# Substitutions in a minibinder against a Roseovarius DUF1194 protein

A leucine in a loop near the C-terminus marked the binding site on the DUF1194 domain-containing protein from Roseovarius. An 89-residue minibinder lay across it and was varied in rounds, each building on the best design so far, the incumbent. All complexes were modeled, and every binding outcome was predicted from those models rather than measured.

Target sequence: MRARAAVLACAALWPGLGQAECRQALALGMDVSGSVDATEYRLQTDGLAAALLAPDVQEAFLAVPESPVRLMIFEWSGVRDQRLLLDWTEIDRAARLAEVAARLRATRKAKGDDPTTAISAAILYGVAALNRQAGCFRRTLDISGDGPANIGLHPRDLNDADLGDVTVNGLVIGPQSRSNTSKNLHNVKSLEGYYRAFILQGPGAFAEVAEDHADFAAAMRRKLIRELQLPNLSRLVPPQPAGLRLPQGVSHLP

Starting binder: MSEEEREAFREAFRIVRREIENLPPKLKKKIERLLDLLEKFIEEEGFDEDATVDEVKEKFSKKFGVTFSRKFFRQFLMTVVALKYEAMQ

In silico complex, binder last:
């Protein structure tokens, strides 16, 4: 007879109790659609591994280990083809980046890949993953690819509600051709324009350009350094102050 | 330093502290520590406009017995200096 109402305190479920702080969640989506052959796949995955091991990229990841970056990496192609290469990993030390790089070097292209390019599906997959990163101050999705969408929902038709406050940046991979610089520039500029018009999202969103898959490592390095900058600390890239110089050997680099 | 330059630095530090107010607590605390020490460094040692970032960092680290990453230090030093020049003109 008579059950008393018990107030259950779920203190262990309250946000912020003992949770590790996260300054940024970064999801990297790599295009493995039908235009990406086995050689290009290796250039992307080995290139990303090399970029993660670059001293300046490691310094950017490890600048504030008390409030680390969380990293997730996936590959994508068709509407239902997203494969996780690295689940959410907290980058709190250099050894963690070495482990990720080793994993990327061991990864092989999946058999029977869908030849299509479903950019909106990749974006929605990445955004869903980022929405599950509670406590991360900034959430960033990277989409790298060498062509526009050719199946599924067009990226222009994604709602702001679907994307929320996730920043979407791009890495545009140009065709491998040096025999006609004018045609190569038009192709890369066209794809870059497509990314700016339809893919990039959020204030300060940007696209980097890889001339081709062989340039992927260098482009990804530049992209990561820019993405991992601390937020809201520079209104613009200020001019070099007249009284301060860069270290010897870098003061005049473009 | 002139009083005008000193006041410009105070305004620069005020702006940066306002900009970081909404950052996560551990990140904010680390930035505030750097800003507090950097403000003290400039007040006590002055601003040498001919120095490199690495020369400033070396003197700073020696003075306070602390080490910040080069990119972290450079980012805040350059931001404060840029804001100081903006405040003066």
């Amino acid at each position: 007879m008579r059950a008393r109402a018990a107030v259950l305190a779920c203190a262990a479920l309250w946000p912020g109790l003992g949770q590790a702080e996260c300054r940024q969640a970064l999801a990297l989506g790599m295009d493995v659609s039908g235009s990406v052959d086995a050689t290009e796949y290796r250039l992307q995955t080995d290139g990303l591994a090399a970029a993660l091991l670059a001293p300046d990229v490691q310094e950017a990841f490890l600048a504030v280990p008390e409030s680390p970056v969380r990293l997730m990496i996936f590959e994508w192609s068709g509407v239902r083809d997203q494969r996780l290469l690295l689940d959410w990993t907290e980058i709190d030390r250099a050894a963690r980046l070495a482990e990720v790089a080793a994993r990327l070097r061991a990864t092989r292209k999946a058999k029977g890949d869908d030849p299509t390019t479903a950019i909106s599906a990749a974006i929605l997959y990445g955004v869903a993953a980022l929405n599950r990163q509670a406590g991360c101050f900034r959430r960033t999705l990277d989409i790298s690819g060498d062509g526009p969408a050719n199946i599924g929902l067009h990226p222009r038709d994604l709602n702001d509600a679907d994307l929320g406050d996730v920043t979407v940046n791009g890495l545009v991979i140009g065709p491998q051709s040096r025999s006609n610089t004018s045609k190569n520039l038009h192709n890369v500029k066209s794809l870059e324009g497509y990314y700016r018009a339809f893919i990039l999202q959020g204030p300060g969103a940007f696209a980097e350009v890889a001339e081709d898959h062989a340039d992927f490592a260098a482009a990804m390095r530049r992209k990561l350094i820019r993405e991992l900058q601390l937020p809201n600390l520079s209104r613009l890239v200020p001019p070099q102050p007249a009284g301060l110089r860069l270290p010897q050997g870098v003061s005049h680099l473009p | 330093m002139s009083e005008e330059e000193r006041e410009a630095f105070r305004e620069a530090f005020r702006i940066v502290r306002r900009e970081i107010e909404n950052l996560p607590p551990k990140l904010k605390k680390k930035i505030e520590r750097l800003l507090d020490l950097l403000e003290k460094f400039i007040e006590e040692e002055g601003f040498d406009e001919d120095a490199t970032v690495d020369e400033v960092k070396e003197k700073f680290s020696k003075k306070f017995g602390v080490t910040f990453s080069r990119k972290f230090f450079r980012q805040f030093l350059m931001t404060v200096v840029a804001l100081k020049y903006e405040a003066m003109q």

That leucine, target L230, initially met F72, Q75 and F76 of binder helix 4. The beginning of this helix lay against target E59, while binder helix 2 reached target E21, V64 and E66.

## Round 1: S69N

Predicted binding was stronger with S69N, in the binder loop leading into helix 4. Serine had simply rested against target E59, whereas asparagine hydrogen-bonded to its backbone and touched target A63. The longer amide side chain probably reached the target's main chain more easily, outweighing hydrogen bonds lost by binder K30, R70 and K71. This variant became the incumbent.

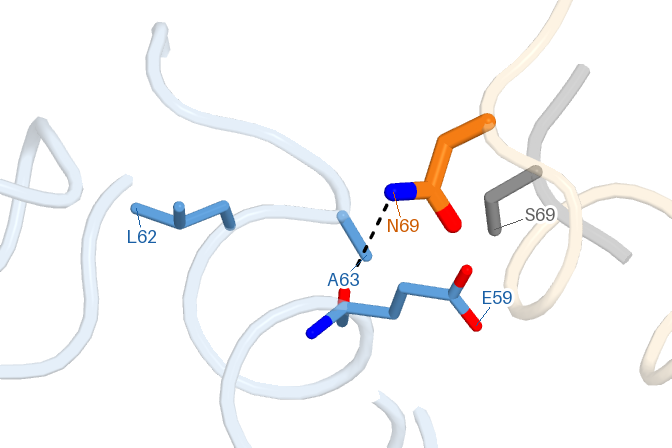
S69N is shown near target E59, L62 and A63, with the old side chain gray, the new one orange and target residues blue. Only one of the repeated predictions is pictured each time, with dashes for its possible hydrogen bonds; a bond that most other predictions lack is treated as absent in the text.

## Round 2: I15V and M78S

Together, I15V in helix 1 and M78S in helix 4 were predicted to be neutral, and neither was kept. Binder position 15 only grazed target L236 in either form. Methionine had lain against target L244 and L246, and the small, polar serine gave up that packing, which suggested it was dispensable.

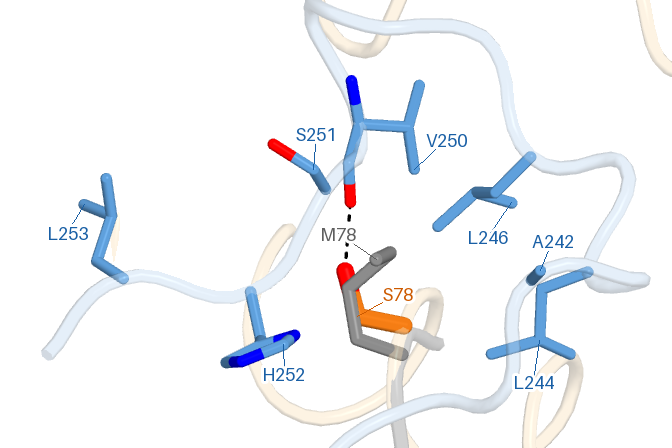
M78S is shown with target residues including L244, L246 and H252.

## Round 3: E19G and K71F

With E19G in helix 1 and K71F in helix 4, predicted affinity was much higher, and both were carried forward. Glycine lost the glutamate's contact with target L236 and only brushed target N232. Phenylalanine retained the lysine's contacts with target E59 and A60 and added A63, L228 and Q229.

An aromatic ring plausibly suited those alanine and leucine surfaces better than a charged chain. However, the binder also shifted on the target, and the gain could not be assigned to either substitution alone.

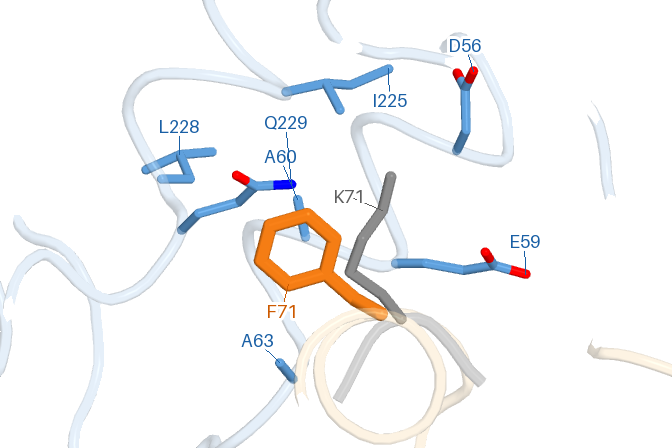
K71F is shown among target residues including E59, A60, A63, L228 and Q229.

## Round 4: T52V and N69I

The loop substitutions T52V and N69I made predicted binding much weaker, so the incumbent stood. Binder position 52 lost only a glancing contact with target L244. Isoleucine, whose side chain cannot hydrogen-bond, lost the asparagine's link to the target E59 backbone and its contact with A63, ending up at the edge of target L253 as the binder moved. Loss of that polar anchor seemed the likelier cause, though it was not tested separately.

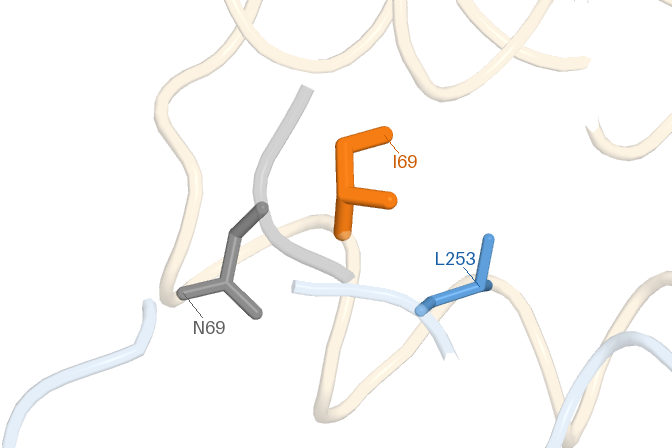
N69I is shown near target L253, with the old binder laid onto the new pose.

## Round 5: F72M and Q75E

F72M and Q75E, both in helix 4, left predicted affinity about the same and were not adopted. Methionine held on to target L230 but lost the ring's contacts with A63 and V64. Glutamate, like glutamine, touched target Q229 and was modeled with a hydrogen bond to the L230 backbone, though it no longer met L233. The preserved contacts around L230 may have explained the tolerance.

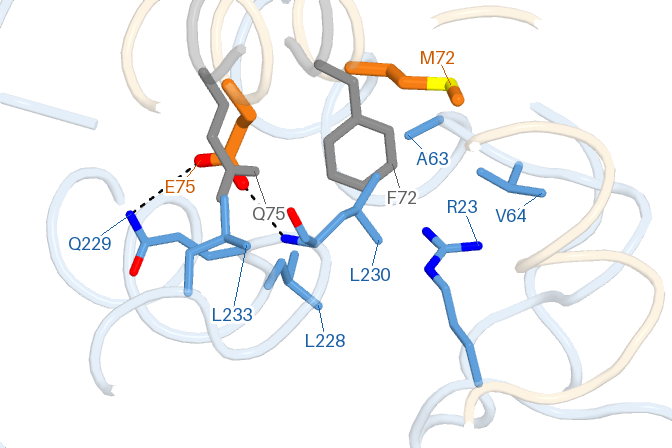
F72M and Q75E are shown with target residues including A63, V64, Q229, L230 and L233.

## Round 6: E49Y

E49Y, in a binder loop, was predicted to be deleterious and was dropped. The glutamate's backbone had hydrogen-bonded to target Q248, whereas tyrosine found no lasting partner. Binder L77 also parted from target L246. Because the lost bond came from the main chain, any effect of the side chain on it was presumably indirect, perhaps through the shape of the loop.

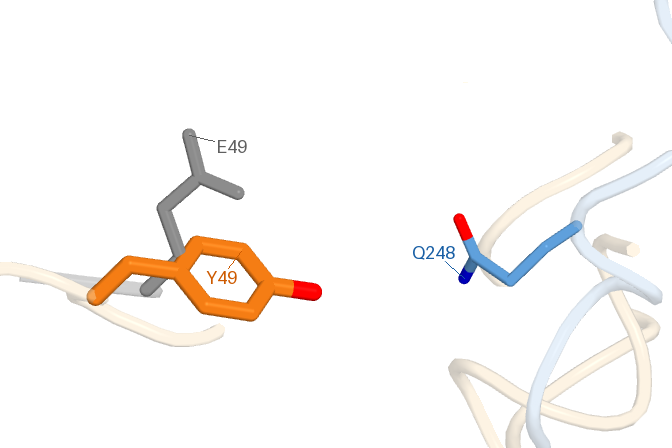
E49Y is shown with target Q248.

## Round 7: Y85L

Predicted binding hardly changed with Y85L, near the end of helix 4, and the incumbent kept its tyrosine. The ring had leaned on target Q248 and G249, while leucine made no consistent contact. That stretch of the target's tail apparently contributed little through this position.

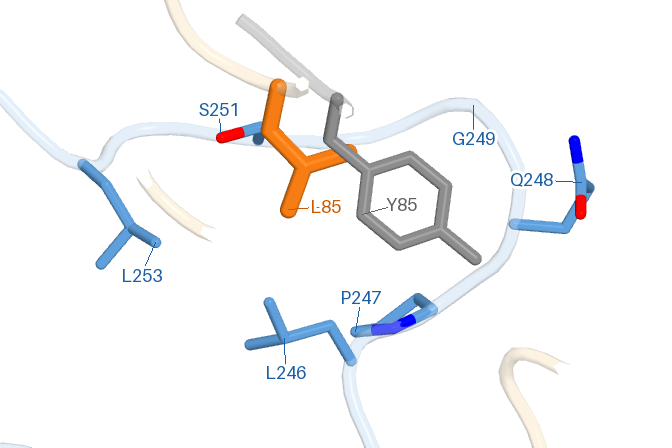
Y85L is shown with target residues including Q248 and G249.

## Round 8: F72G

F72G in helix 4 gave much lower predicted affinity and was discarded. Phenylalanine had covered target A63, V64 and L230, but glycine scarcely reached A63 and L230. Since methionine had been tolerated in round 5, the position seemed to need hydrophobic bulk against L230 more than an aromatic ring as such. Glycine's flexibility may also have loosened the helix.

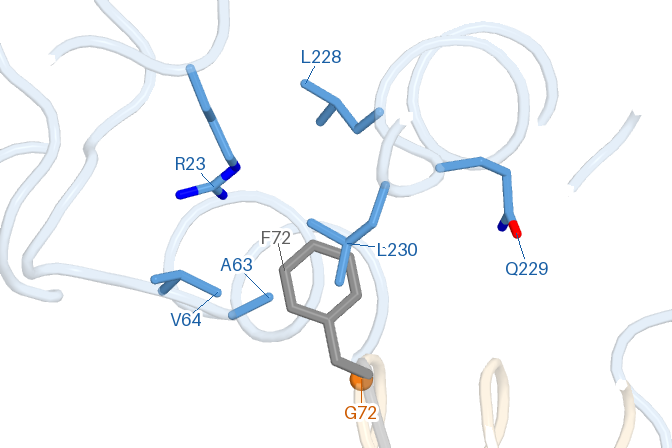
F72G is shown with target residues including A63, V64 and L230.

## Round 9: I15E and A51L

The pairing of I15E in helix 1 with A51L in a loop was predicted to be neutral, leaving the incumbent in place. Glutamate formed a salt bridge with target R235, where isoleucine had lacked a stable contact. Binder position 51 traded a faint touch on target L246 for one on R245. Surface salt bridges often do little more than repay the cost of shedding water, which may have applied here.

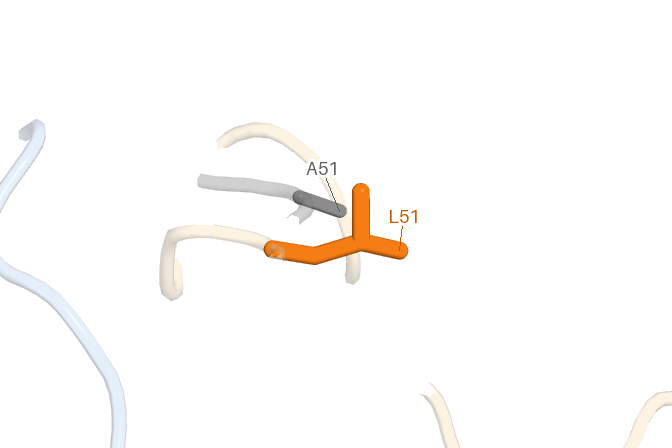
A51L is shown with no target residue close enough to be drawn.

## Round 10: F76V

F76V in helix 4 was predicted to be beneficial and joined the incumbent. Phenylalanine had pressed against target L230 and L233, while valine merely skimmed L233, so the local contacts did not explain the gain.

Elsewhere, binder N22 gained contact with target F137 and a hydrogen bond to N232, and binder L23 moved from target L230 to P231. Binder R70 lost its salt bridge to target E59, and binder F71 its contact with target A63. The smaller side chain may have let the loop after helix 1 settle more favorably.

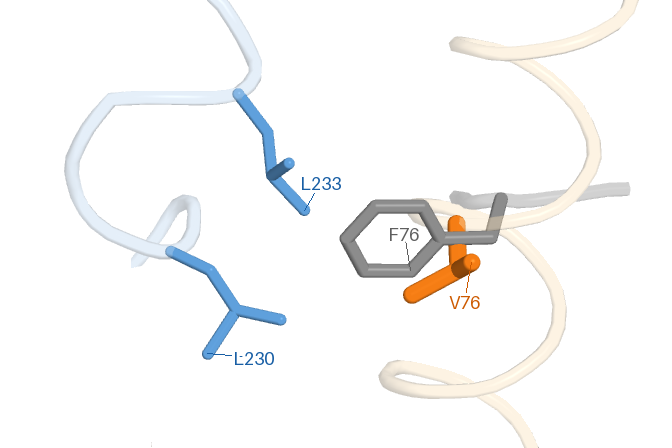
F76V is shown beside target L230 and L233.

## Round 11: N22D

N22D, in the loop after helix 1, had little effect on predicted binding and was not retained. Aspartate reproduced the asparagine's contact with target F137 and its hydrogen bond to N232. The two side chains are similar in shape and both accept hydrogen bonds, which probably made them interchangeable.

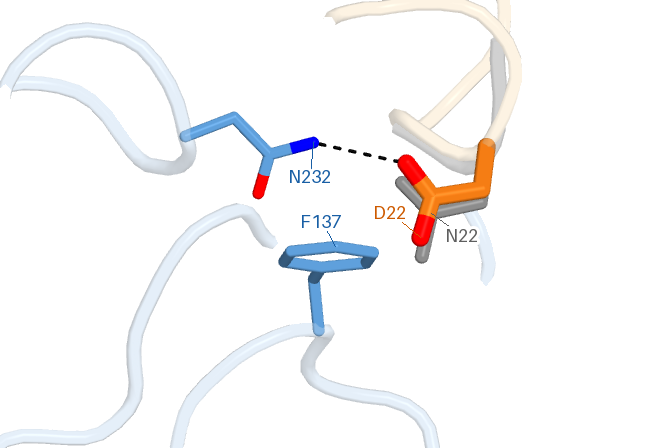
N22D is shown beside target F137 and N232.

## Round 12: A51I and N69M

Predicted affinity was lower with the loop substitutions A51I and N69M, and both were set aside. Isoleucine just reached target L246, where alanine had made no regular contact. Methionine still touched target A63 but lost the asparagine's hydrogen bonds to the E59 and L62 backbone. The binder shifted, and its N22 left target F137 and N232. As in round 4, the result pointed to a need for hydrogen bonding at position 69, although a second substitution again prevented firm attribution.

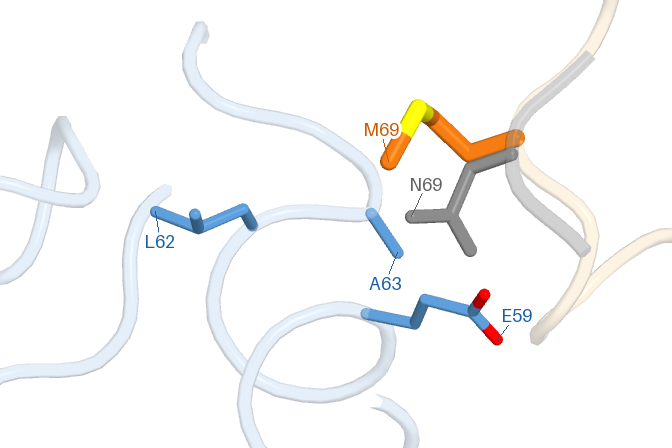
N69M is shown with target E59, L62 and A63.

## Round 13: R70H and M78V

In helix 4, R70H and M78V were jointly predicted to be neutral, so the incumbent remained. Arginine had rested on target E59, and histidine hydrogen-bonded to it through the binder backbone. Valine exchanged the methionine's contacts with target L244 and L246 for Q240 and P247, again suggesting a permissive position 78.

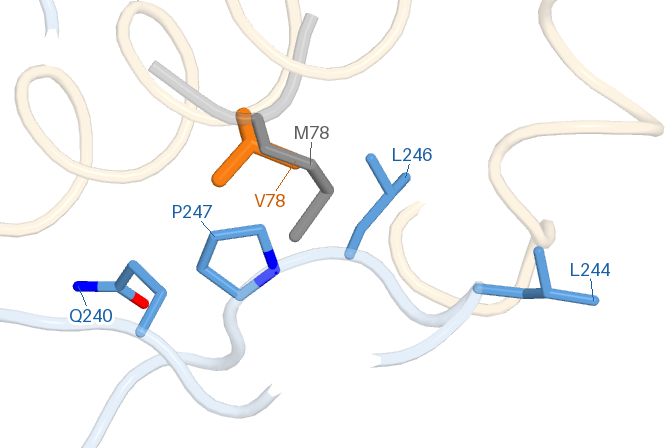
M78V is shown with target Q240, L244, L246 and P247.

## Round 14: G19E and E49P

G19E in helix 1 and E49P in a loop left predicted binding essentially unchanged, and neither was kept. Glutamate preserved the glycine's backbone hydrogen bond to target N232, adding a salt bridge with R235 and contact with L236. Proline removed only a marginal contact with target R245; unlike in round 6, binder E49 had no bond to target Q248 to lose. That glutamate could return at position 19 suggested, without isolating it, that K71F had driven the gain in round 3.

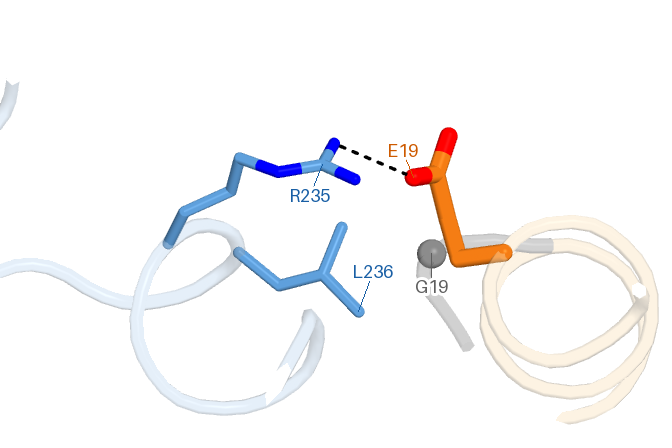
G19E is shown beside target R235 and L236.

## The design with E19G, S69N, K71F and F76V

The best design overall was the round 10 incumbent, with a confidently modeled interface and much stronger predicted binding than the start.

Final binder: MSEEEREAFREAFRIVRRGIENLPPKLKKKIERLLDLLEKFIEEEGFDEDATVDEVKEKFSKKFGVTFNRFFFRQVLMTVVALKYEAMQ

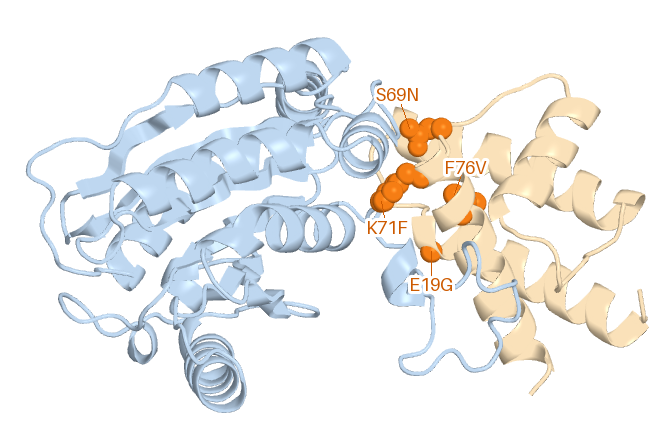
The final complex is shown with the target pale blue, the binder pale orange, and E19G, S69N, K71F and F76V as orange spheres.

## What this target wanted from a binder

The predictions favored an interface built around the start of binder helix 4. They preferred asparagine at position 69, bonding to the backbone of target E59 and L62, and a large hydrophobic side chain at 72 against target L230. Phenylalanine at 71, spanning target A60 and L228, probably helped, and valine did better than phenylalanine at 76.

Binder positions 15, 22, 78 and 85 tolerated the replacements tried, and variants with added salt bridges to target R235 brought no predicted gain. The predictions argued against glycine at 72, tyrosine at 49 and, on the evidence of paired substitutions, hydrophobic side chains at 69.